# Mutating a minibinder against a formyl transferase domain

The target is a formyl transferase N-terminal domain-containing protein from a marine metagenome.

Target sequence: MIRIYTKQRHISKITKFLNSLNIEHQIYTIKDNPSITPFDLGVSYCYPRKITDPLLSTPKKGFVNYHPAPLPMYKGPTELDDAIKNKEMQWGVTVHHMDKNYDSGPIIQIKKIDLHEPPTSPQELGALSHYFLFQLFKETVLDIYRGNAVTAK

Starting binder: MSIEEEQEEILEKILKKLKEYADKLRKKSGNKKLSKKDLKKLFELAEELLEKLAPKFEKNPDFNVNLIWRKIRKEIKKLKKEEE

Structure prediction before any mutation:
Amino acid sequence: MIRIYTKQRHISKITKFLNSLNIEHQIYTIKDNPSITPFDLGVSYCYPRKITDPLLSTPKKGFVNYHPAPLPMYKGPTELDDAIKNKEMQWGVTVHHMDKNYDSGPIIQIKKIDLHEPPTSPQELGALSHYFLFQLFKETVLDIYRGNAVTAK
Amino acid sequence: MSIEEEQEEILEKILKKLKEYADKLRKKSGNKKLSKKDLKKLFELAEELLEKLAPKFEKNPDFNVNLIWRKIRKEIKKLKKEEE
Repeated sequence: MIRIYTKQRHISKITKFLNSLNIEHQIYTIKDNPSITPFDLGVSYCYPRKITDPLLSTPKKGFVNYHPAPLPMYKGPTELDDAIKNKEMQWGVTVHHMDKNYDSGPIIQIKKIDLHEPPTSPQELGALSHYFLFQLFKETVLDIYRGNAVTAK
Repeated sequence: MSIEEEQEEILEKILKKLKEYADKLRKKSGNKKLSKKDLKKLFELAEELLEKLAPKFEKNPDFNVNLIWRKIRKEIKKLKKEEE
């Protein structure tokens, strides 16, 4: 069973995808009470709160984090504004293992995004990043859950 | 239908929805300029529509989300300028 820690805006698309694959899952937001009952994989998907022990170490397969920027360069919190300032022509979104330092676990995959032109605003780049982050989630979460090698698309 | 025709059909649906939503936002503000919060809402709507409309084409190597997104950006800039 997968537990998803996310924001309200992402619940519907994540649930629809996992249900289409018959994957048992539970969704948590900051409004929910934390639970440390056993589960297989933890997923942080744009979750605004740190995940720490004992929750972090509860899932058998650990936690993975879906981050809407290319790591290690753009760890946040100002990553979108920095990308605009740097006039980035190439971008990315990342899935990585979590450790107690949140954004510092081993990188599993970066999905590269060719922008073709510098983005004009954080609002634009943020929305585009979230589109590709969900593509990365759909491409990788099942292989991570089953312990298979992850293949980039 | 070719992938280029499919992309244009998706784009037309998105642009229509963006225009309708921008008009709704302007009416709410008494036809004032679109704010930064309004622009965020327009880009978020575009992302949600693209995610909904594009899945059957995402594995096609000729499907170019970035070209669609570039045209979305141009339309939102145009909608911002139509405040006069």

All structures and binding changes described here are computed predictions, not laboratory measurements.

## 1. N66R and R73F

Binder Asn66 hydrogen-bonds to the backbone of target Asp114 and touches His116, while binder Arg73 forms salt bridges with target Glu117 and Glu124. The variant's predicted affinity comes out behind that of the starting design, which remains the parent sequence.

Arg66 keeps the backbone bond. Phe73 lies against target Gln123 and Glu124 but cannot pair with a carboxylate, a likely cost on this acidic patch.

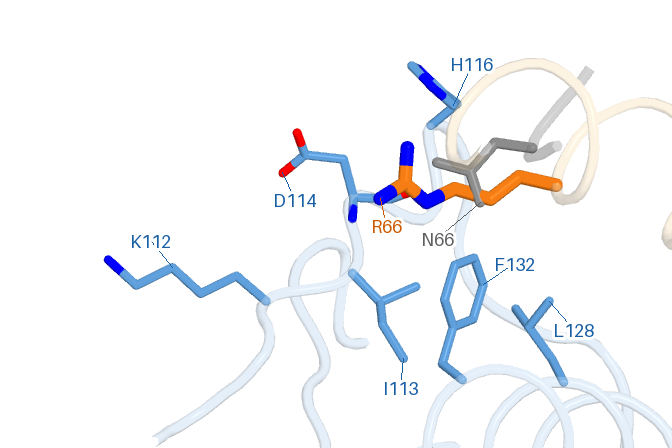
N66R near target Asp114, His116 and Phe132, with the old side chain gray, the new one orange and target residues blue. In every panel, a dashed line is a polar contact in that particular model; the text follows the consensus of the predictions, so the two can differ.

## 2. L67K, R73K and K77Q

In binder helix 3, Arg73 pairs with the target's glutamates, Lys77 grazes target Thr120, and Leu67 makes no lasting contact. The modelled interaction is strengthened, and this variant becomes the parent sequence.

Lys73 keeps both salt bridges and adds contact with Thr120, while the other positions stay peripheral. Lysine may fit this patch better, though its contribution is not isolated.

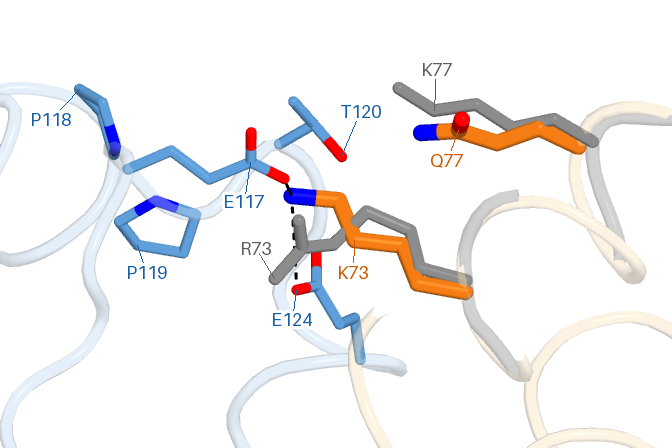
R73K and K77Q near target Glu117, Thr120 and Glu124.

## 3. E47M and E58V

In binder helix 2, Glu47 pairs with target Arg9 and Lys13, and Glu58 bonds to target Tyr131 and Lys138. The complex is predicted to bind far less tightly than with the parent sequence.

No reliable binding geometry emerges. Removing acids that face the target's basic residues is a plausible cause.

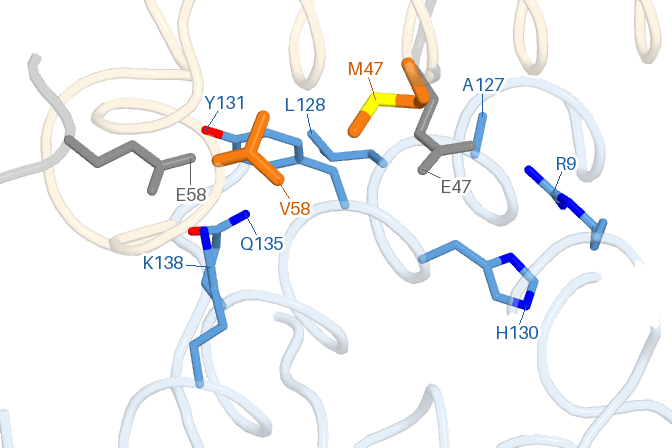
E47M and E58V laid onto the earlier pose, near target Arg9, Tyr131 and Lys138.

## 4. K36N, E51I, N64D and N66P

Binder Glu51 lies against target Tyr131 and Phe134 and pairs with Lys138. Binder Asn66 touches target His116, Lys36 brushes target Gln123, and Asn64 is free. These mutations are expected to raise affinity and are carried forward.

Ile51 contacts target Lys13, Tyr131 and Phe134, and Pro66 meets target Phe132. Nonpolar side chains plausibly suit these aromatic surfaces, outweighing the salt bridges lost at binder positions 44 and 51.

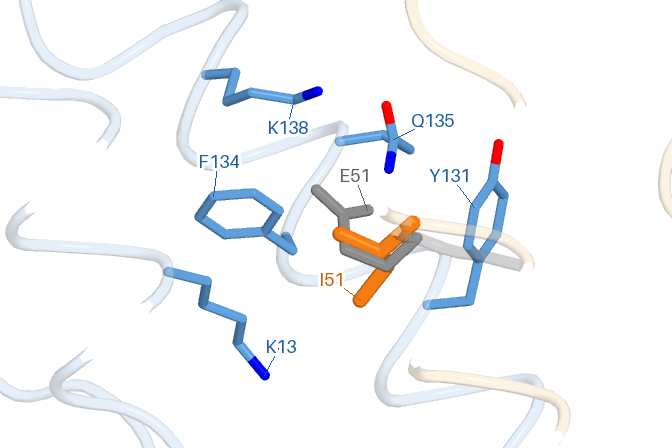
E51I near target Lys13, Tyr131 and Phe134.

## 5. A54Q and W69M

Binder Ala54 scarcely reaches target Tyr131, and binder Trp69 covers target Glu124, Ala127 and Leu128. Predicted affinity increases, making this variant the parent sequence.

Gln54 hydrogen-bonds to the Tyr131 backbone and to target Lys138, while Met69 keeps tryptophan's partners. Binder Arg70 also bonds to the target's Leu115 backbone and Glu117, and binder Glu44 regains its salt bridge to target Arg9. The added polar bonds may explain the gain, but either mutation could contribute.

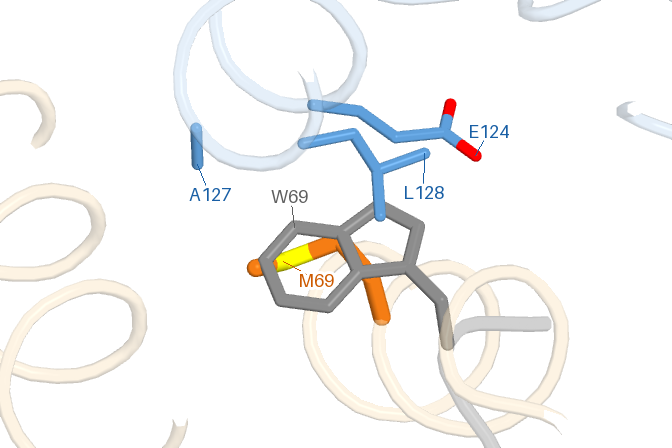
W69M near target Glu124, Ala127 and Leu128.

## 6. E44M, E47K, Q54T and M69I

Binder Glu44 and Glu47 pair with target Arg9, Gln54 bonds to target Tyr131 and Lys138, and Met69 covers target Leu128. Carrying these mutations, the design is predicted to be a much weaker binder than the parent sequence, which is retained.

Its position on the target is uncertain. Arg9 loses its acidic partners and would face a lysine, probably an unfavorable exchange.

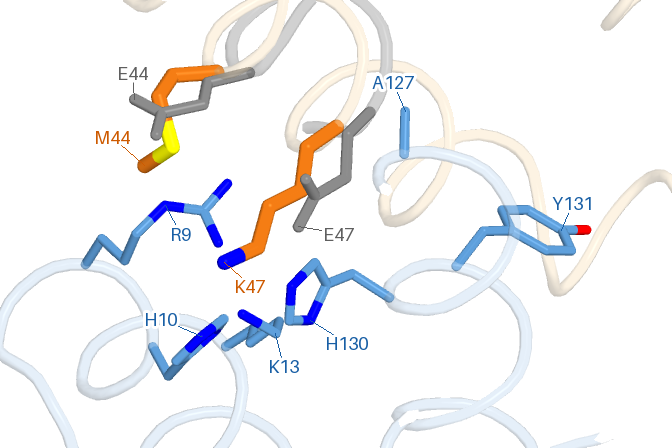
E47K and E44M laid onto the earlier pose, near target Arg9 and Lys13.

## 7. Q54N, F57Y and E58K

Binder Gln54 and Glu58 both engage target Gln135 and Lys138, while binder Phe57 rests on target Tyr131. Predicted affinity falls behind that of the parent sequence.

The shorter Asn54 bonds only to Tyr131, and Tyr57 and Lys58 make no lasting contact. Leaving Lys138 without these partners probably contributes.

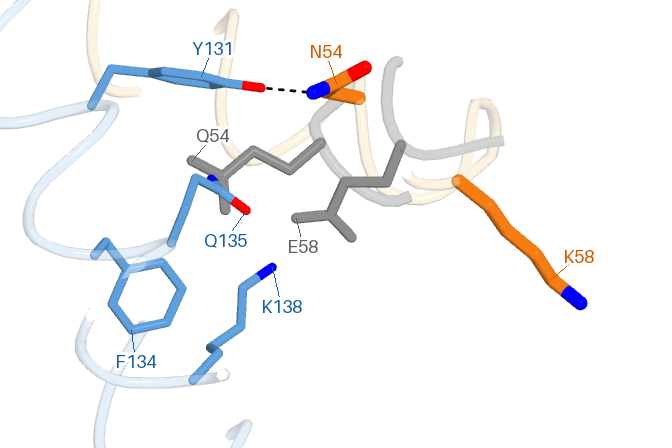
Q54N and E58K near target Tyr131, Gln135 and Lys138.

## 8. E47Y, F57H and Q77H

Binder Glu47 pairs with target Arg9 and touches Ala127 and His130. Binder Phe57 contacts target Tyr131, and Gln77 is free. The modelled interaction is roughly preserved, and the parent sequence stays.

Tyr47 keeps the Ala127 and His130 contacts, while neither histidine engages the target. Both the salt bridge at 47 and the Phe57 contact appear dispensable in this combination.

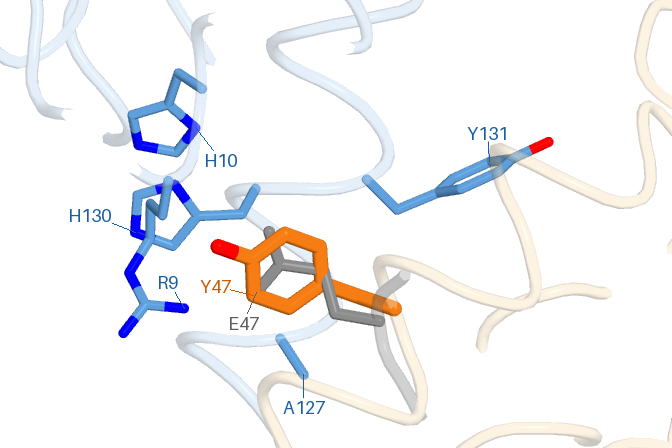
E47Y near target Arg9, Ala127 and His130.

## 9. E47I, I51M and F57M

Binder Glu47 pairs with target Arg9, while Ile51 and Phe57 flank target Tyr131, with Ile51 also reaching target Lys13. The complex is predicted to bind much less tightly.

Ile47 touches Ala127 and Tyr131 but loses Arg9 and His130 on the target. Met51 loses Lys13, and Met57 disengages. Small losses may accumulate, though they do not clearly explain so large a drop.

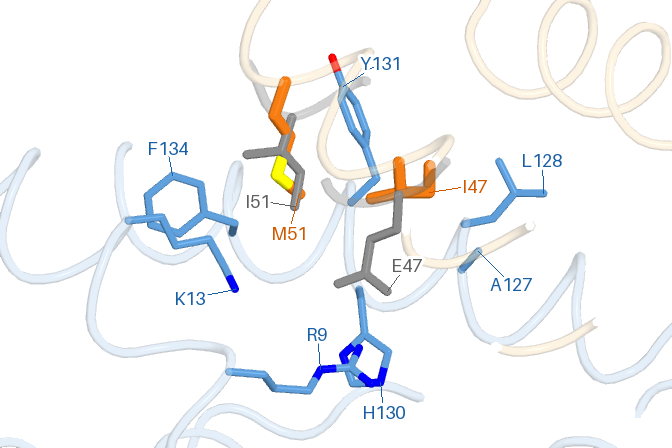
E47I and I51M near target Arg9, Lys13 and Tyr131.

## 10. F43M, Q54L, V65N and K73R

Binder Phe43 lies against target Gln123 and Glu124, Gln54 and Val65 contact target Tyr131, and Lys73 bonds to target Thr120 and Glu124. These mutations are expected to lower affinity sharply.

No dependable pose results. Leucine cannot make glutamine's side-chain hydrogen bonds, and asparagine makes a nonpolar contact polar; either could matter.

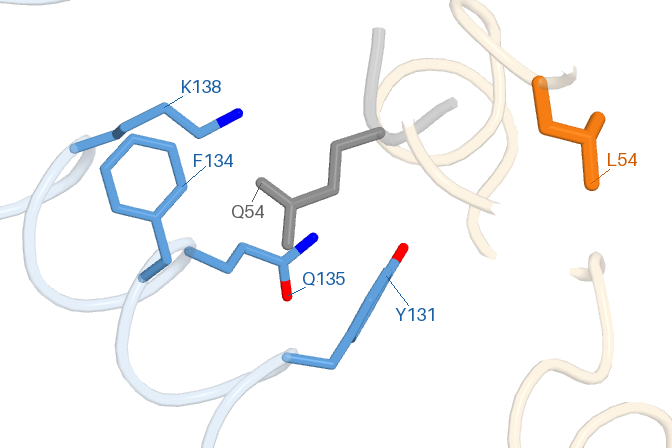
Q54L laid onto the earlier pose, near target Tyr131, Gln135 and Lys138.

## 11. K13E, F43Y and E58K

The binder's Lys13 makes no lasting contact, its Phe43 touches target Gln123 and Glu124, and its Glu58 bonds to target Gln135 and Lys138. Predicted affinity decreases relative to the parent sequence.

Tyr43 keeps its contacts and adds target Ala127, while Glu13 stays free. Lys58 disengages, making charge reversal beside Lys138 the likeliest cause.

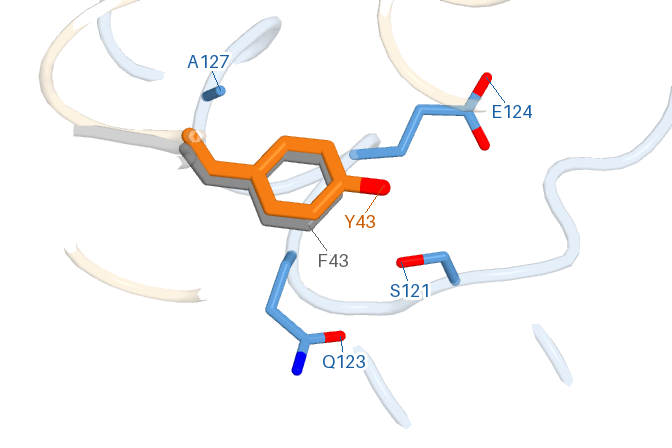
F43Y near target Gln123, Glu124 and Ala127.

## 12. E47W and I51Y

Binder Glu47 pairs with target Arg9, and binder Ile51 contacts target Lys13, Tyr131 and Phe134. The variant is predicted to be a far weaker binder.

Trp47 spreads across target His10, Lys13, Ala127, His130 and Tyr131, while Tyr51 keeps Tyr131 and Phe134. Since tyrosine was tolerated at 47, large rings on neighboring helical turns may crowd the site despite their broad contact.

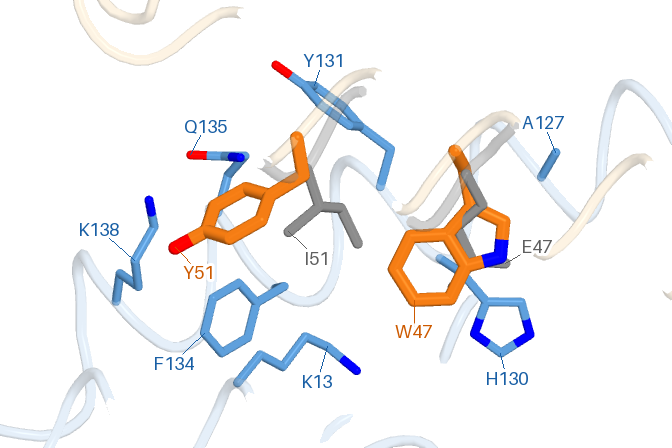
E47W and I51Y near target Lys13, His130, Tyr131 and Phe134.

## 13. E44H, L50I, E58A and R70A

Binder Glu44, Glu58 and Arg70 pair with target Arg9, Lys138 and Glu117, respectively, and binder Leu50 touches target Tyr131. Predicted affinity comes out behind that of the parent sequence.

His44 and Ile50 keep their neighbors, but those salt bridges vanish, along with Arg70's bond to the target's Leu115 backbone. Lost charge pairing probably accounts for the decline.

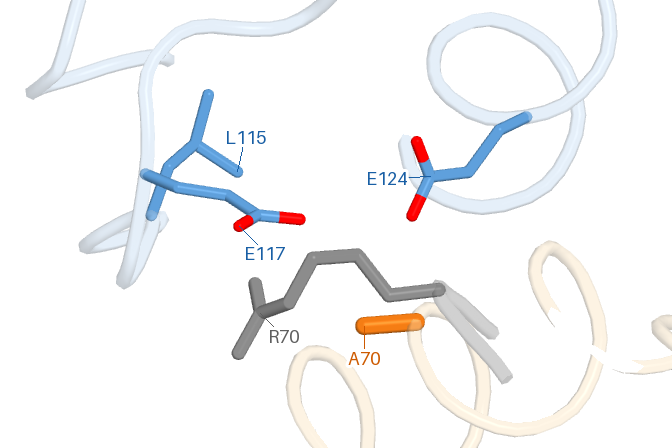
R70A near target Leu115, Glu117 and Glu124.

## 14. E44D, E47Q, E58D and D64G

Binder Glu44 and Glu47 pair with target Arg9, Glu58 pairs with target Lys138, and the binder's loop residue Asp64 grazes target His116. The modelled interaction is weakened.

Asp44 keeps its salt bridge and Gln47 hydrogen-bonds to Arg9, although binder Lys40 now sits near that like charge. Asp58 and Gly64 lose contact, suggesting that position 58 needs glutamate's reach as well as its charge.

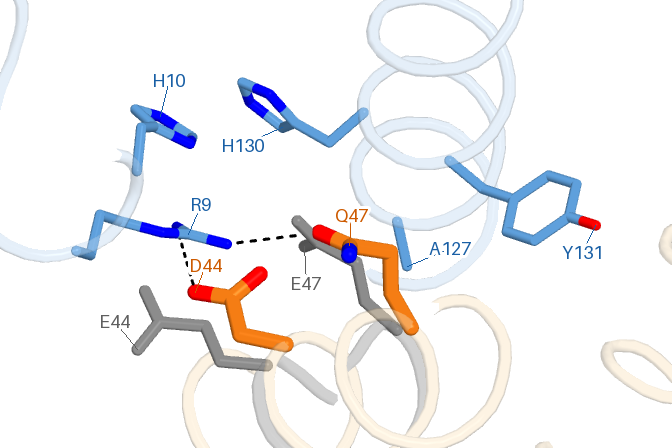
E47Q and E44D near target Arg9, Ala127 and His130.

## 15. F43K, L50Y, Q54Y and D64H

Binder Phe43 contacts target Gln123 and Glu124, Leu50 and Gln54 lie against target Tyr131, and Asp64 brushes target His116. The complex is predicted to bind far less tightly.

The binder finds no convincing placement. The new tyrosines may crowd Tyr131, but the effects cannot be separated.

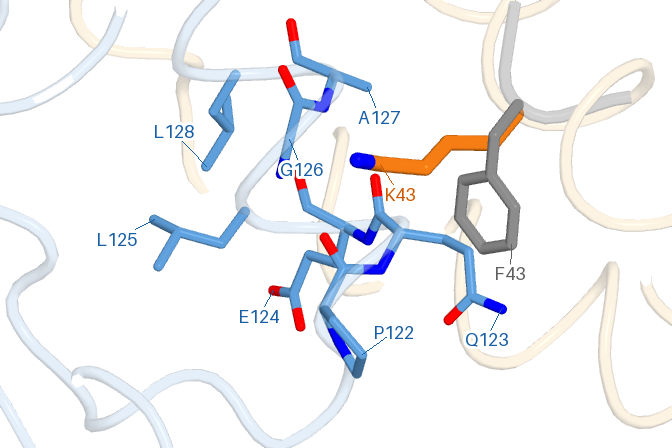
F43K laid onto the earlier pose, near target Gln123, Glu124 and Ala127.

## 16. L50R, E58I and K73E

Binder Leu50 touches target Tyr131, while binder Glu58 and Lys73 pair with target Lys138 and Glu124, respectively. The mutations are expected to lower affinity greatly.

The pose is unresolved. Glu73 would probably repel Glu124, Ile58 cannot pair with Lys138, and Arg50 brings charge into a nonpolar contact.

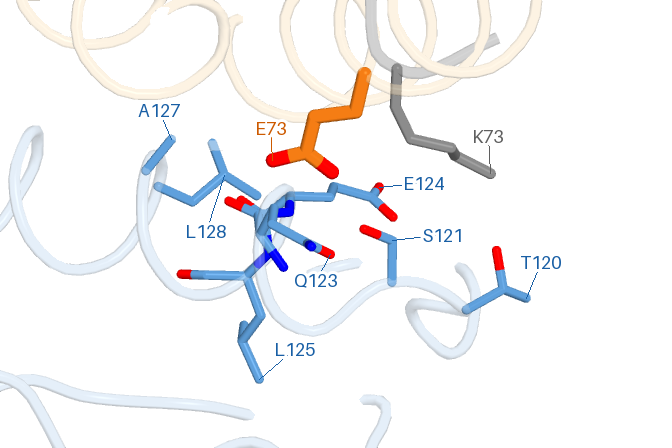
K73E laid onto the earlier pose, near target Thr120, Ser121 and Glu124.

## 17. E44W and E47P

Both binder glutamates form salt bridges with target Arg9. Predicted affinity decreases relative to the parent sequence.

Trp44 settles against target Gly126 and His130, and Pro47 against Ala127 and Tyr131. Binder Glu48 picks up target Lys13, but this apparently fails to offset leaving Arg9 unpaired. Proline may also strain helix 2.

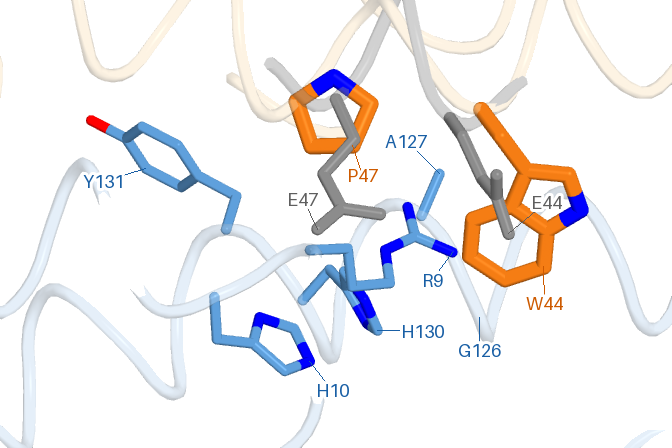
E47P and E44W near target Arg9, Gly126, His130 and Tyr131.

## 18. L39I, F43Y, E47V and R70T

Binder Leu39 is free, Phe43 touches target Gln123 and Glu124, Glu47 pairs with target Arg9, and Arg70 bonds to target Leu115 and Glu117. The variant is predicted to be a much weaker binder.

Tyr43 hydrogen-bonds to target Thr120 and Glu124, Val47 only skims the surface, and Thr70 merely touches Glu117. The altered contacts suggest a shifted, less well anchored binder.

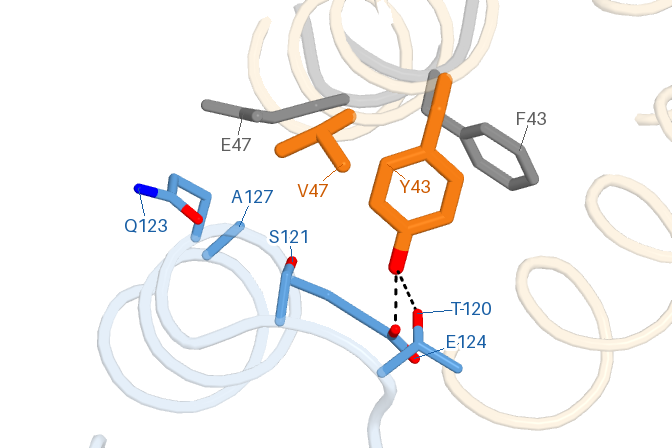
F43Y and E47V near target Thr120, Glu124 and Ala127, with the old binder laid onto the new pose.

## 19. E58R and K73L

Binder Glu58 bonds to target Gln135 and Lys138, and binder Lys73 to target Thr120 and Glu124. Predicted affinity comes out behind that of the parent sequence.

Arg58 disengages, while Leu73 touches target Ser121 and Glu124 without polar bonds. Packing alone seems a poor substitute for the lost charge pairs.

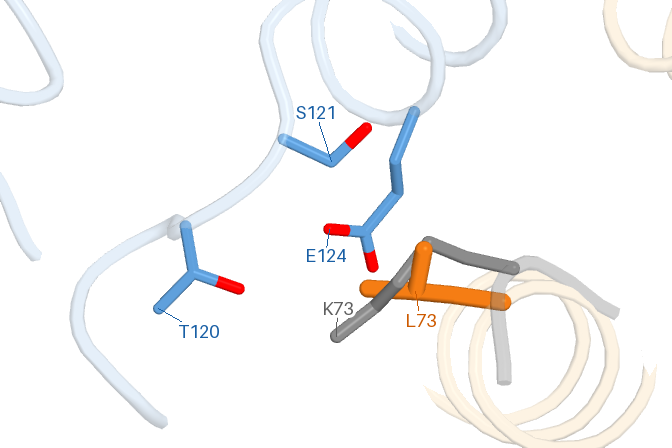
K73L near target Thr120, Ser121 and Glu124.

## What the target wants from a binder

The best design is variant 5, carrying K36N, E51I, A54Q, N64D, N66P, L67K, W69M, R73K and K77Q. It has a confidently modelled interface and is predicted to bind far better than the starting design.

Final binder: MSIEEEQEEILEKILKKLKEYADKLRKKSGNKKLSNKDLKKLFELAEELLIKLQPKFEKNPDFDVPKIMRKIKKEIQKLKKEEE

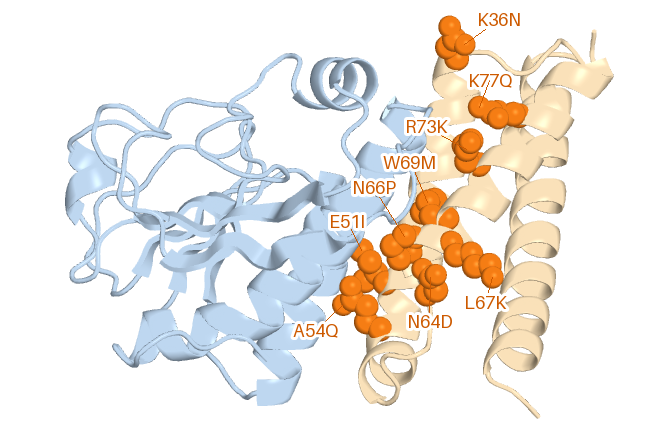
The final complex, with the target pale blue, the binder pale orange and side chains that differ from the start as orange spheres.

The predictions favor a nonpolar center on binder helices 2 and 3. Leu50, Ile51, Val65, Pro66 and Met69 cover the target's Leu128, Tyr131, Phe132 and Phe134, with binder Phe43 against target Gln123 and Glu124.

Around this center, they favor polar side chains of matching charge and sufficient length: an acid at binder position 44 for target Arg9, Gln54 and Glu58 for target Gln135 and Lys138, and Arg70 and Lys73 for target Glu117 and Glu124. Position 47 suits glutamate but can accept tyrosine, and Phe57 appears replaceable.

They disfavor replacing Glu58, removing the positive charge at 70 or 73, placing small nonpolar residues at 47, and crowding target Tyr131 with large rings. Because every variant combines mutations, these preferences for individual positions remain inferences.